The surface covered by this antibody Fv was mostly helical, a strip of isoleucines and a phenylalanine bordered by charged side chains. It belonged to L antigen family member 3 from Bdelloidea. Every structure and binding outcome here was computed, and none was measured.

Target: MDFACELNIPLLTTRHAEIVYNTVRIDREPKKNVQRIEKLNNNVLNVRFEAEEAKFIRVAVESYLEKINSILRTIQRFDPNL

Starting binder: VH: QVQLQESGPGLVKPSETLSLTCTVSGFSVSFQLFHWVRQAPGKGLEWLGVISTRGSTKYNTPFTSRLTISVDTSKNQFSLKLSSVTAADTAVYYCARLNYIGFDHWGQGTLVTVSS VL: EIVLTQSPDFQSVTPKEKVTITCRASQSVGKYLHWYQQKPDQSPKLLIKHAKTLHSGIPSRFSGSGSGTDFTLTINSLEAEDAATYYCQQDDDLPITFGQGTKLEIK

Structure prediction before any mutation:
Amino acid sequence: MDFACELNIPLLTTRHAEIVYNTVRIDREPKKNVQRIEKLNNNVLNVRFEAEEAKFIRVAVESYLEKINSILRTIQRFDPNL
Amino acid sequence: QVQLQESGPGLVKPSETLSLTCTVSGFSVSFQLFHWVRQAPGKGLEWLGVISTRGSTKYNTPFTSRLTISVDTSKNQFSLKLSSVTAADTAVYYCARLNYIGFDHWGQGTLVTVSS
Amino acid sequence: EIVLTQSPDFQSVTPKEKVTITCRASQSVGKYLHWYQQKPDQSPKLLIKHAKTLHSGIPSRFSGSGSGTDFTLTINSLEAEDAATYYCQQDDDLPITFGQGTKLEIK
């Protein structure tokens, strides 16, 4: 593993973090050339990406963040008192 | 594996209340949004409403006076009641899960006929 | 309420050919437009989420494009099992709405 990226993503509440964490684990992407490991600590989602090439990490991170943004928007639209 | 199953009477008399239950297995109702959608025979899909993870509801405008959606977290179920039904309420009723990024799971659907 | 209008209502197409189905929204829905396939006597099945993203397990011959108000579902090289009714659906704003459907037959 020549390349890694680690993100710590603080979410508004522990419940937001639980929903995001459980959703991304269910809607897993097929393994491609990137390992992805998630942990949840209160309201902070920790995710680590590992790959042999940096370009695989960049693509994976971009896709992951777009997914999180979409989940947060859906919560805001349909479950605002979360 | 997530599964949704509708249950309830298939025949309801006009002016009475249509009552259905959706039983969810393989996932807790506490983490997702659950919806009712119906489809009249030969027609398109019509969204009825949603219940949130905390039990709050939002209903499609034509149904706000007749529709009640509720949740029983101890049974992992949610329910629909539609009062004062007419023949126009004859449809296949689906429960569906919104996975915050789309309707990824649907029940099989149950036909409810409103007839004398 | 956001109205979704699909075109055409019905299409009969030869196997192996390309099919294009359109969905027009009465106001912008951004990327929050999804496509479903429904076969006779079955529940709808999610094909495309967020206008362009293929749902897990869906064949690569299905694709989606568009944003805002104009969206397209494309099926490249049709197969017999693709005979179904196709619906677009938006969840940008409540109430959630569906297009009227496009029935696709294979000849």

H: and L: mark the binder's heavy and light chains, and unprefixed residues are the target's, all numbered sequentially along each chain. Each design was built on the reference, the best binder so far.

The first design combined H:F31H and H:Y100I. The phenylalanine had rested on R15, and the CDR-H3 tyrosine on I19, I71, T74 and I75. The model expected binding to fall. Histidine met N22 instead, and isoleucine moved toward T23, D27 and K67, losing a backbone hydrogen bond to T74. Smaller side chains probably covered this surface less well.

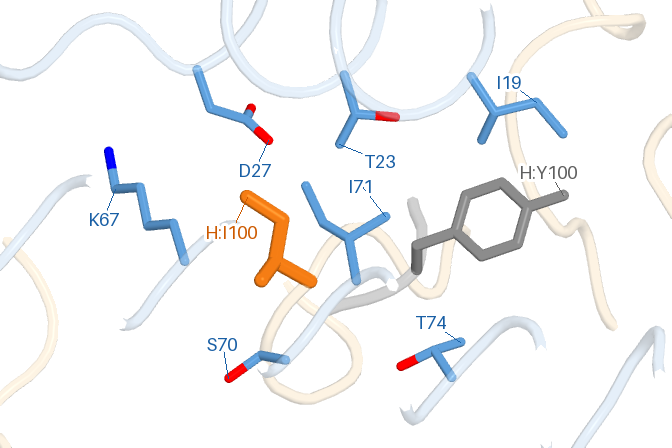
H:Y100I is shown with the old side chain gray, the new one orange, and target residues including I19, I71 and T74 blue. Each close-up shows one of several predicted models, with close polar atoms joined by dashes; only those that persist from model to model count as bonds in the text.

The next design made H:S52Y beside D79, L:D92W at a salt bridge to R73, and L:I96R against F78. It underperformed the reference in the prediction. Tyrosine hydrogen-bonded to the F78 backbone, but tryptophan could not keep the salt bridge, and arginine put a charge against the F78 ring. Either change in charge may have hurt.

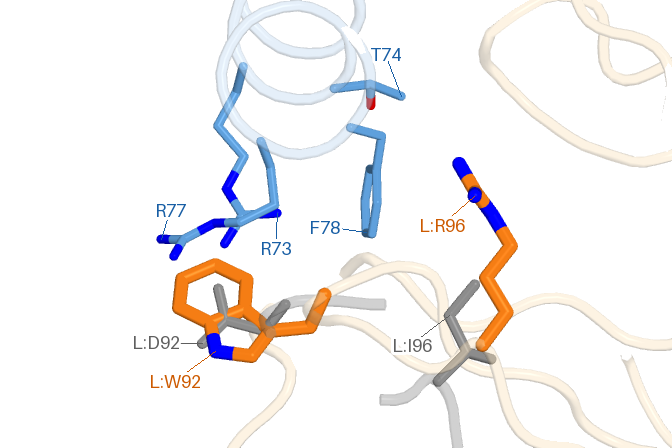
L:D92W and L:I96R are shown with R73, R77 and F78.

H:T53K replaced a hydrogen-bond partner of D79, while H:I101V shortened a side chain lying on D27 and K67. Together they left predicted affinity about the same. Neither new residue held a steady contact, but the binder shifted, and new CDR-H1 contacts with N22, T23 and I75 perhaps compensated.

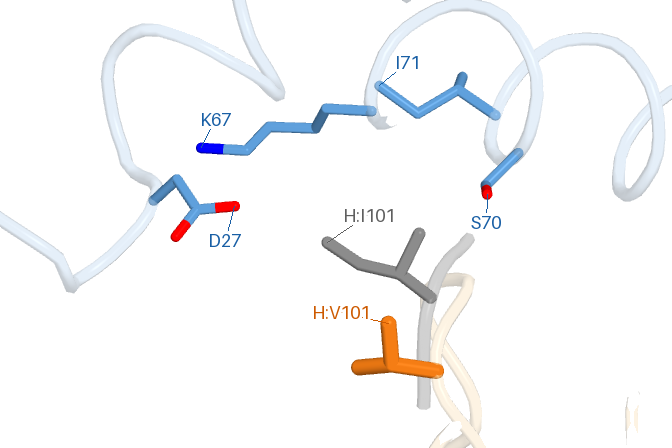
H:I101V is shown with D27 and K67.

H:N99I changed a CDR-H3 residue that grazed T23, I26 and D27, and L:L94P changed one resting on F78. With both introduced, modelled binding improved, and this became the reference. Isoleucine packed against T23 and I71 and made a backbone hydrogen bond to T74, while proline stayed on F78. A nonpolar side chain plausibly suited this patch better, though proline may have contributed.

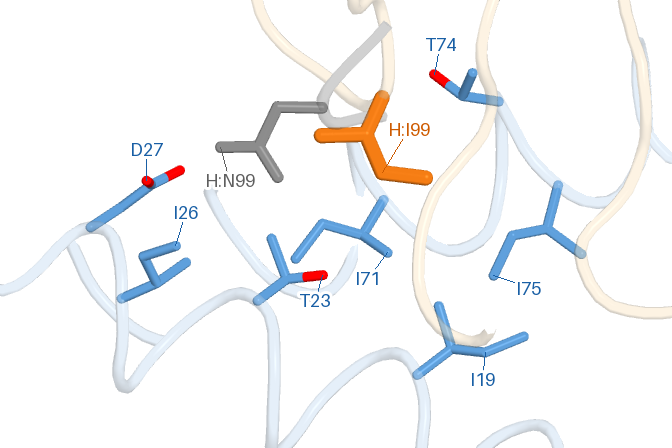
H:N99I is shown with T23, I71 and T74.

H:R54M removed a positive charge near R15 and L82, H:T57F altered a position without steady contacts, and L:D91I replaced an aspartate against F78. By the prediction, the binder plausibly bound about as well as before. Methionine kept L82, phenylalanine found no partner, and isoleucine only brushed F78. Lost packing may have offset any relief from repulsion.

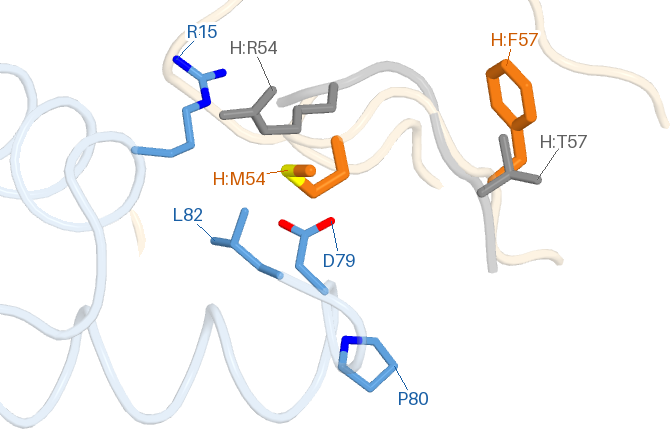
H:R54M and H:T57F are shown with R15, D79 and L82.

H:L98I, at a residue skimming T74, came with L:D91G, again at the aspartate on F78. The computed result was a setback. Isoleucine had no stable contact and glycine scarcely reached F78. Glycine may have loosened CDR-L3, or the branched isoleucine may have disturbed CDR-H3.

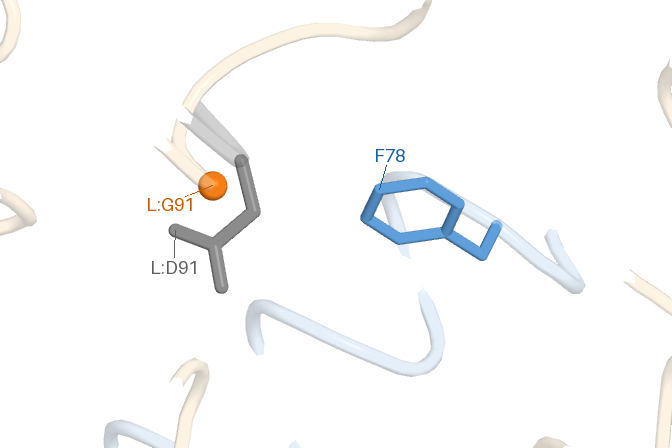
L:D91G is shown with F78.

H:S52K replaced a serine now hydrogen-bonded to D79, and L:Y32F took the hydroxyl from a ring lying on R73. The model expected binding to drop. Phenylalanine stayed on R73, while lysine bonded to the F78 backbone instead of D79. Despite its complementary charge, lysine was perhaps too long here.

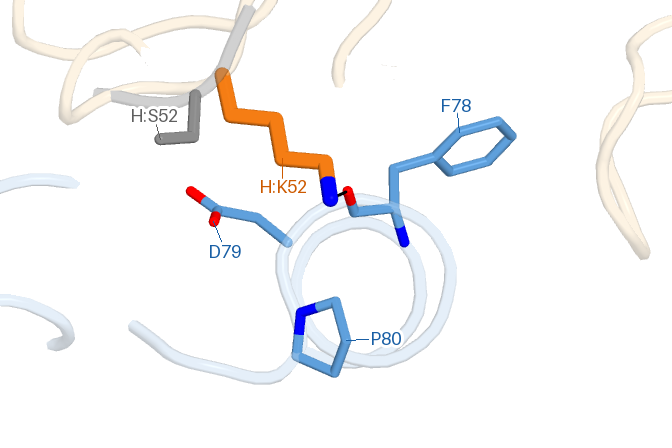
H:S52K is shown with F78 and D79.

H:S56N, at the fringe of N81, was paired with L:I96P, on F78. This binder roughly matched the reference in the model. Asparagine made no lasting contact and proline still met F78, suggesting that another compact nonpolar residue could serve there.

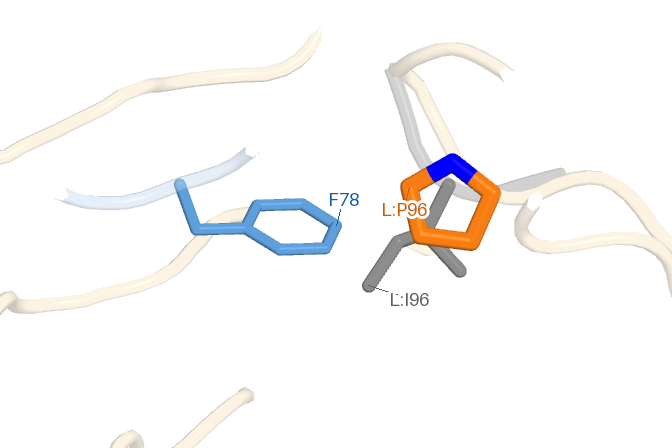
L:I96P is shown with F78.

H:S52T and L:Y32L revisited the serine bonded to D79 and the ring on R73. They decreased predicted affinity. Threonine touched D79 without the hydrogen bond, and leucine hardly reached R73. Either loss could have been responsible.

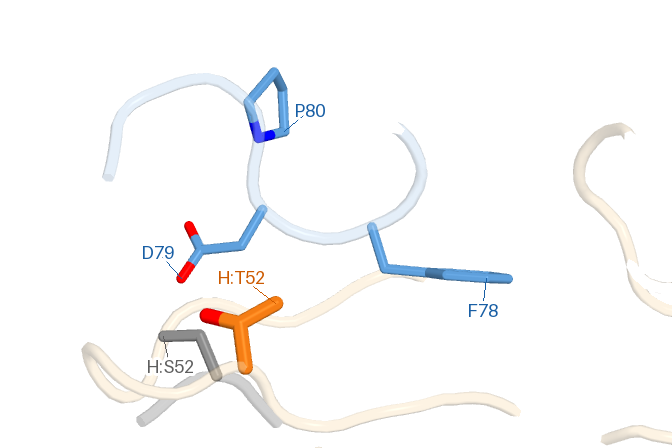
H:S52T is shown with F78 and D79.

H:I99D replaced the isoleucine on T23 and I71, and L:K31E reversed a charge paired with E66. Modelled binding weakened. Aspartate sat near the like-charged D27, and glutamate lost hold of the target. Both acids were probably unwelcome beside the target's own.

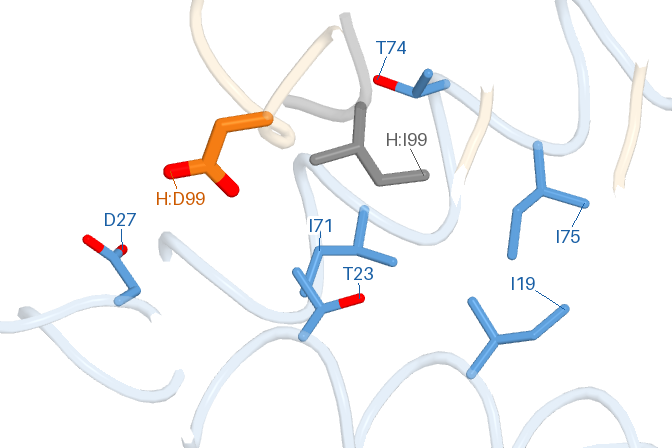
H:I99D is shown with T23, D27 and I71.

H:S56Q and H:K58F changed residues grazing N81 and R77, while H:Y100W enlarged a ring now lying among T23, D27, K67, S70 and I71. The model suggested much the same binding. Glutamine hydrogen-bonded to N81, phenylalanine had no steady partner, and tryptophan preserved a hydrogen bond to D27 and much of the packing. Another large aromatic seemed acceptable.

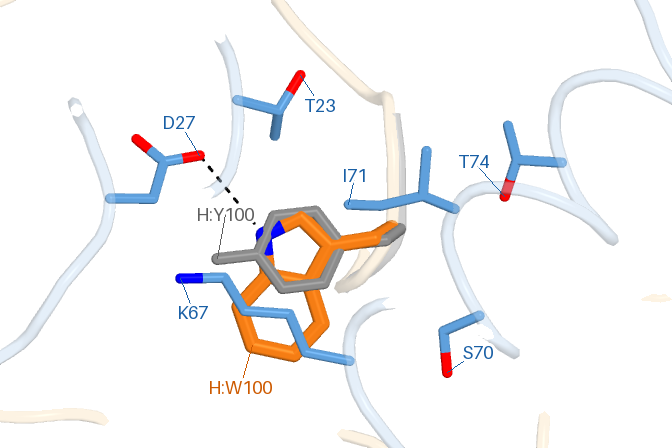
H:Y100W is shown with D27, K67, S70 and I71.

H:S30Q changed a residue bonded through its backbone to R15, and H:L33Y one touching D79. The prediction was an improvement, and both were carried forward. Glutamine kept the backbone bond, while tyrosine reached T74 and I75 and hydrogen-bonded to D79. That reach may have helped, as may new packing of H:H35 and H:V50 against F78.

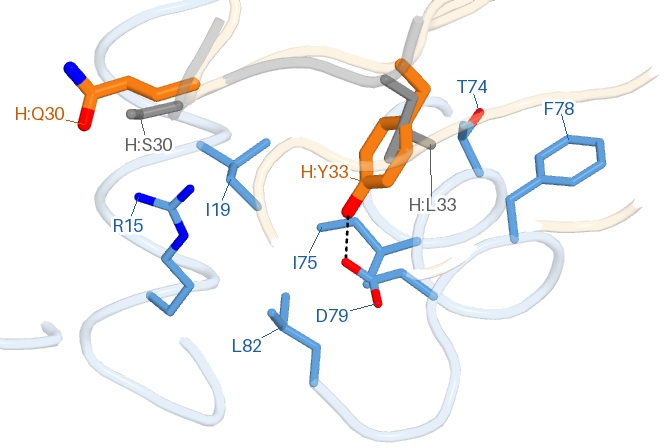
H:L33Y and H:S30Q are shown with R15, T74, I75 and D79.

H:V29G altered a residue with no stable target contact, and H:I99V trimmed the isoleucine on T23 and I71. Binding was expected to fall. Glycine remained out of contact, valine only brushed those two residues, and nearby H:F27 and H:Q30 lost contacts. Shorter reach and a looser CDR-H1 were both plausible causes.

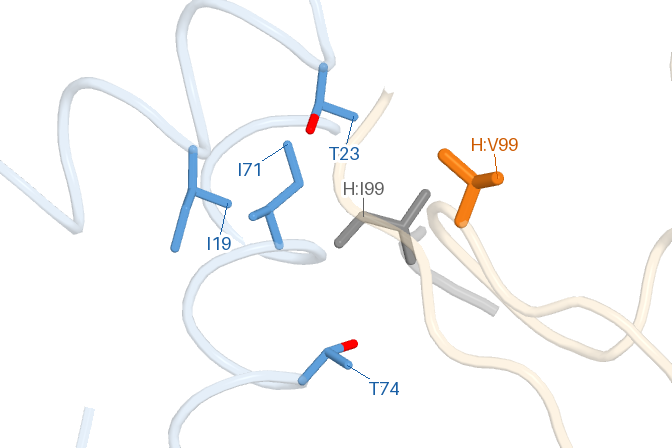
H:I99V is shown with T23, I71 and T74.

H:F31I replaced a ring spread over R15, E18, I19 and N22, and L:D91Y an aspartate by then salt-bridged to R77. This binder fell far below the reference in the prediction. It shifted on the target, leaving isoleucine without steady contact and tyrosine skimming S70, T74 and F78. Losing two anchors at once probably accounted for the large drop.

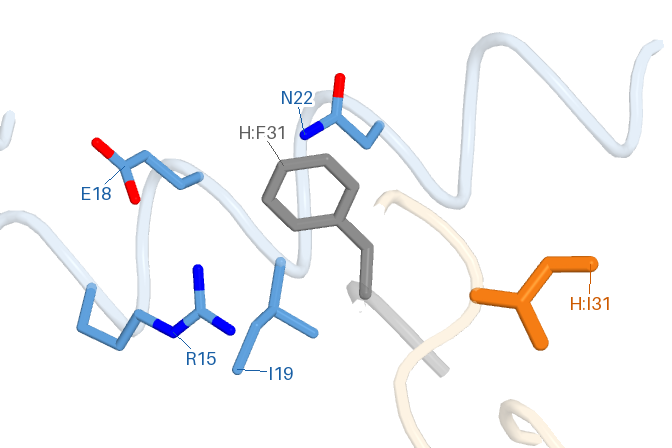
H:F31I is shown with R15, E18, I19 and N22.

H:Y33L restored leucine where tyrosine had met T74, I75 and D79. It came with H:L98M, at the edge of T74 and R77, and L:I96V, on F78. The three increased predicted affinity and entered the reference. The binder settled differently, with leucine on F78 and D79, valine on F78, and methionine just grazing T74. H:K58 gained F78, H:I99 gained I26, and H:Y100 gained T74. The benefit may have come from this overall fit, since the contacts singled out no one mutation.

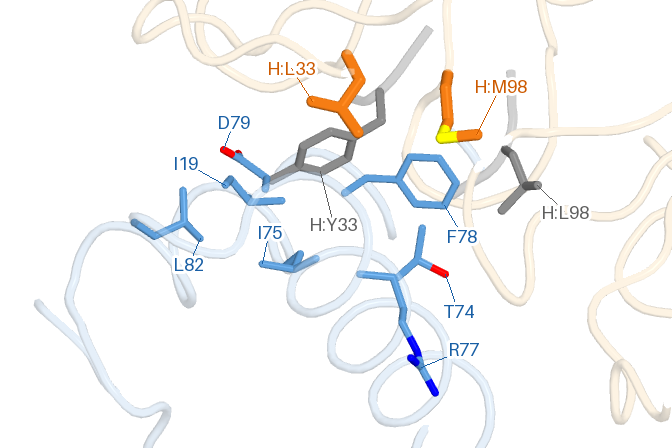
H:Y33L and H:L98M are shown with T74, F78 and D79.

H:I99T and H:Y100T replaced residues covering T23 and I26, and I19, I71, T74 and I75, respectively, while L:V96P changed a neighbour of F78. The computed outcome was a step back. In a shifted pose, both threonines made hydrogen bonds but packed only against T23 and I71, and proline stayed on F78. The polar bonds apparently did not repay the lost nonpolar coverage.

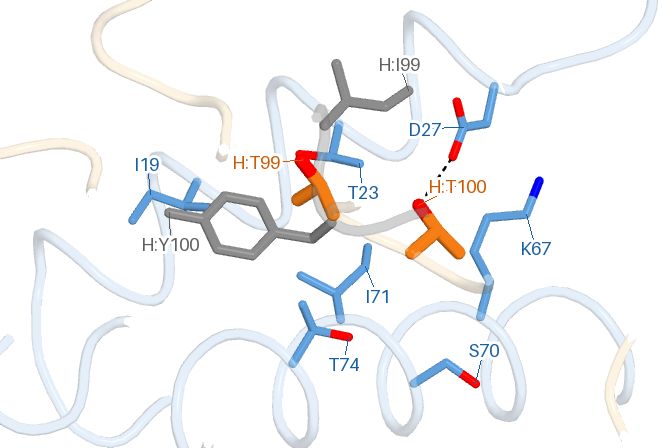
H:Y100T and H:I99T are shown with T23, D27, I71 and T74.

The best design overall was therefore the fifteenth, carrying H:S30Q, H:L98M, H:N99I, L:L94P and L:I96V. It was predicted to bind far better than the start, with a confidently modelled interface.

Its sequence: VH: QVQLQESGPGLVKPSETLSLTCTVSGFSVQFQLFHWVRQAPGKGLEWLGVISTRGSTKYNTPFTSRLTISVDTSKNQFSLKLSSVTAADTAVYYCARMIYIGFDHWGQGTLVTVSS VL: EIVLTQSPDFQSVTPKEKVTITCRASQSVGKYLHWYQQKPDQSPKLLIKHAKTLHSGIPSRFSGSGSGTDFTLTINSLEAEDAATYYCQQDDDPPVTFGQGTKLEIK

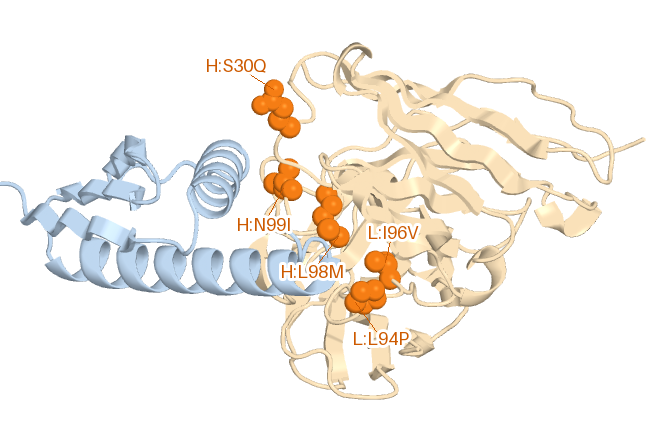
The whole final complex is shown with the target pale blue, the binder pale orange, and side chains that differ from the start as orange spheres.

Because mutations always came in groups, the preferences of single positions remained inferences. At the centre, the predictions favored large nonpolar side chains over the helices: isoleucine at H:99, tyrosine or tryptophan at H:100, and phenylalanine at H:31. Around F78 they favored compact nonpolar residues such as H:L33, L:P94 and L:V96, with a small serine at H:52 near D79. At the rim, the best design kept L:Y32 on R73 and matched charges, with L:K31 at E66, L:K49 at D27, L:D92 at R73 and L:D93 at R77. The predictions argued against shrinking the central side chains, enlarging H:S52, placing arginine against F78, and bringing acids up to D27 or E66.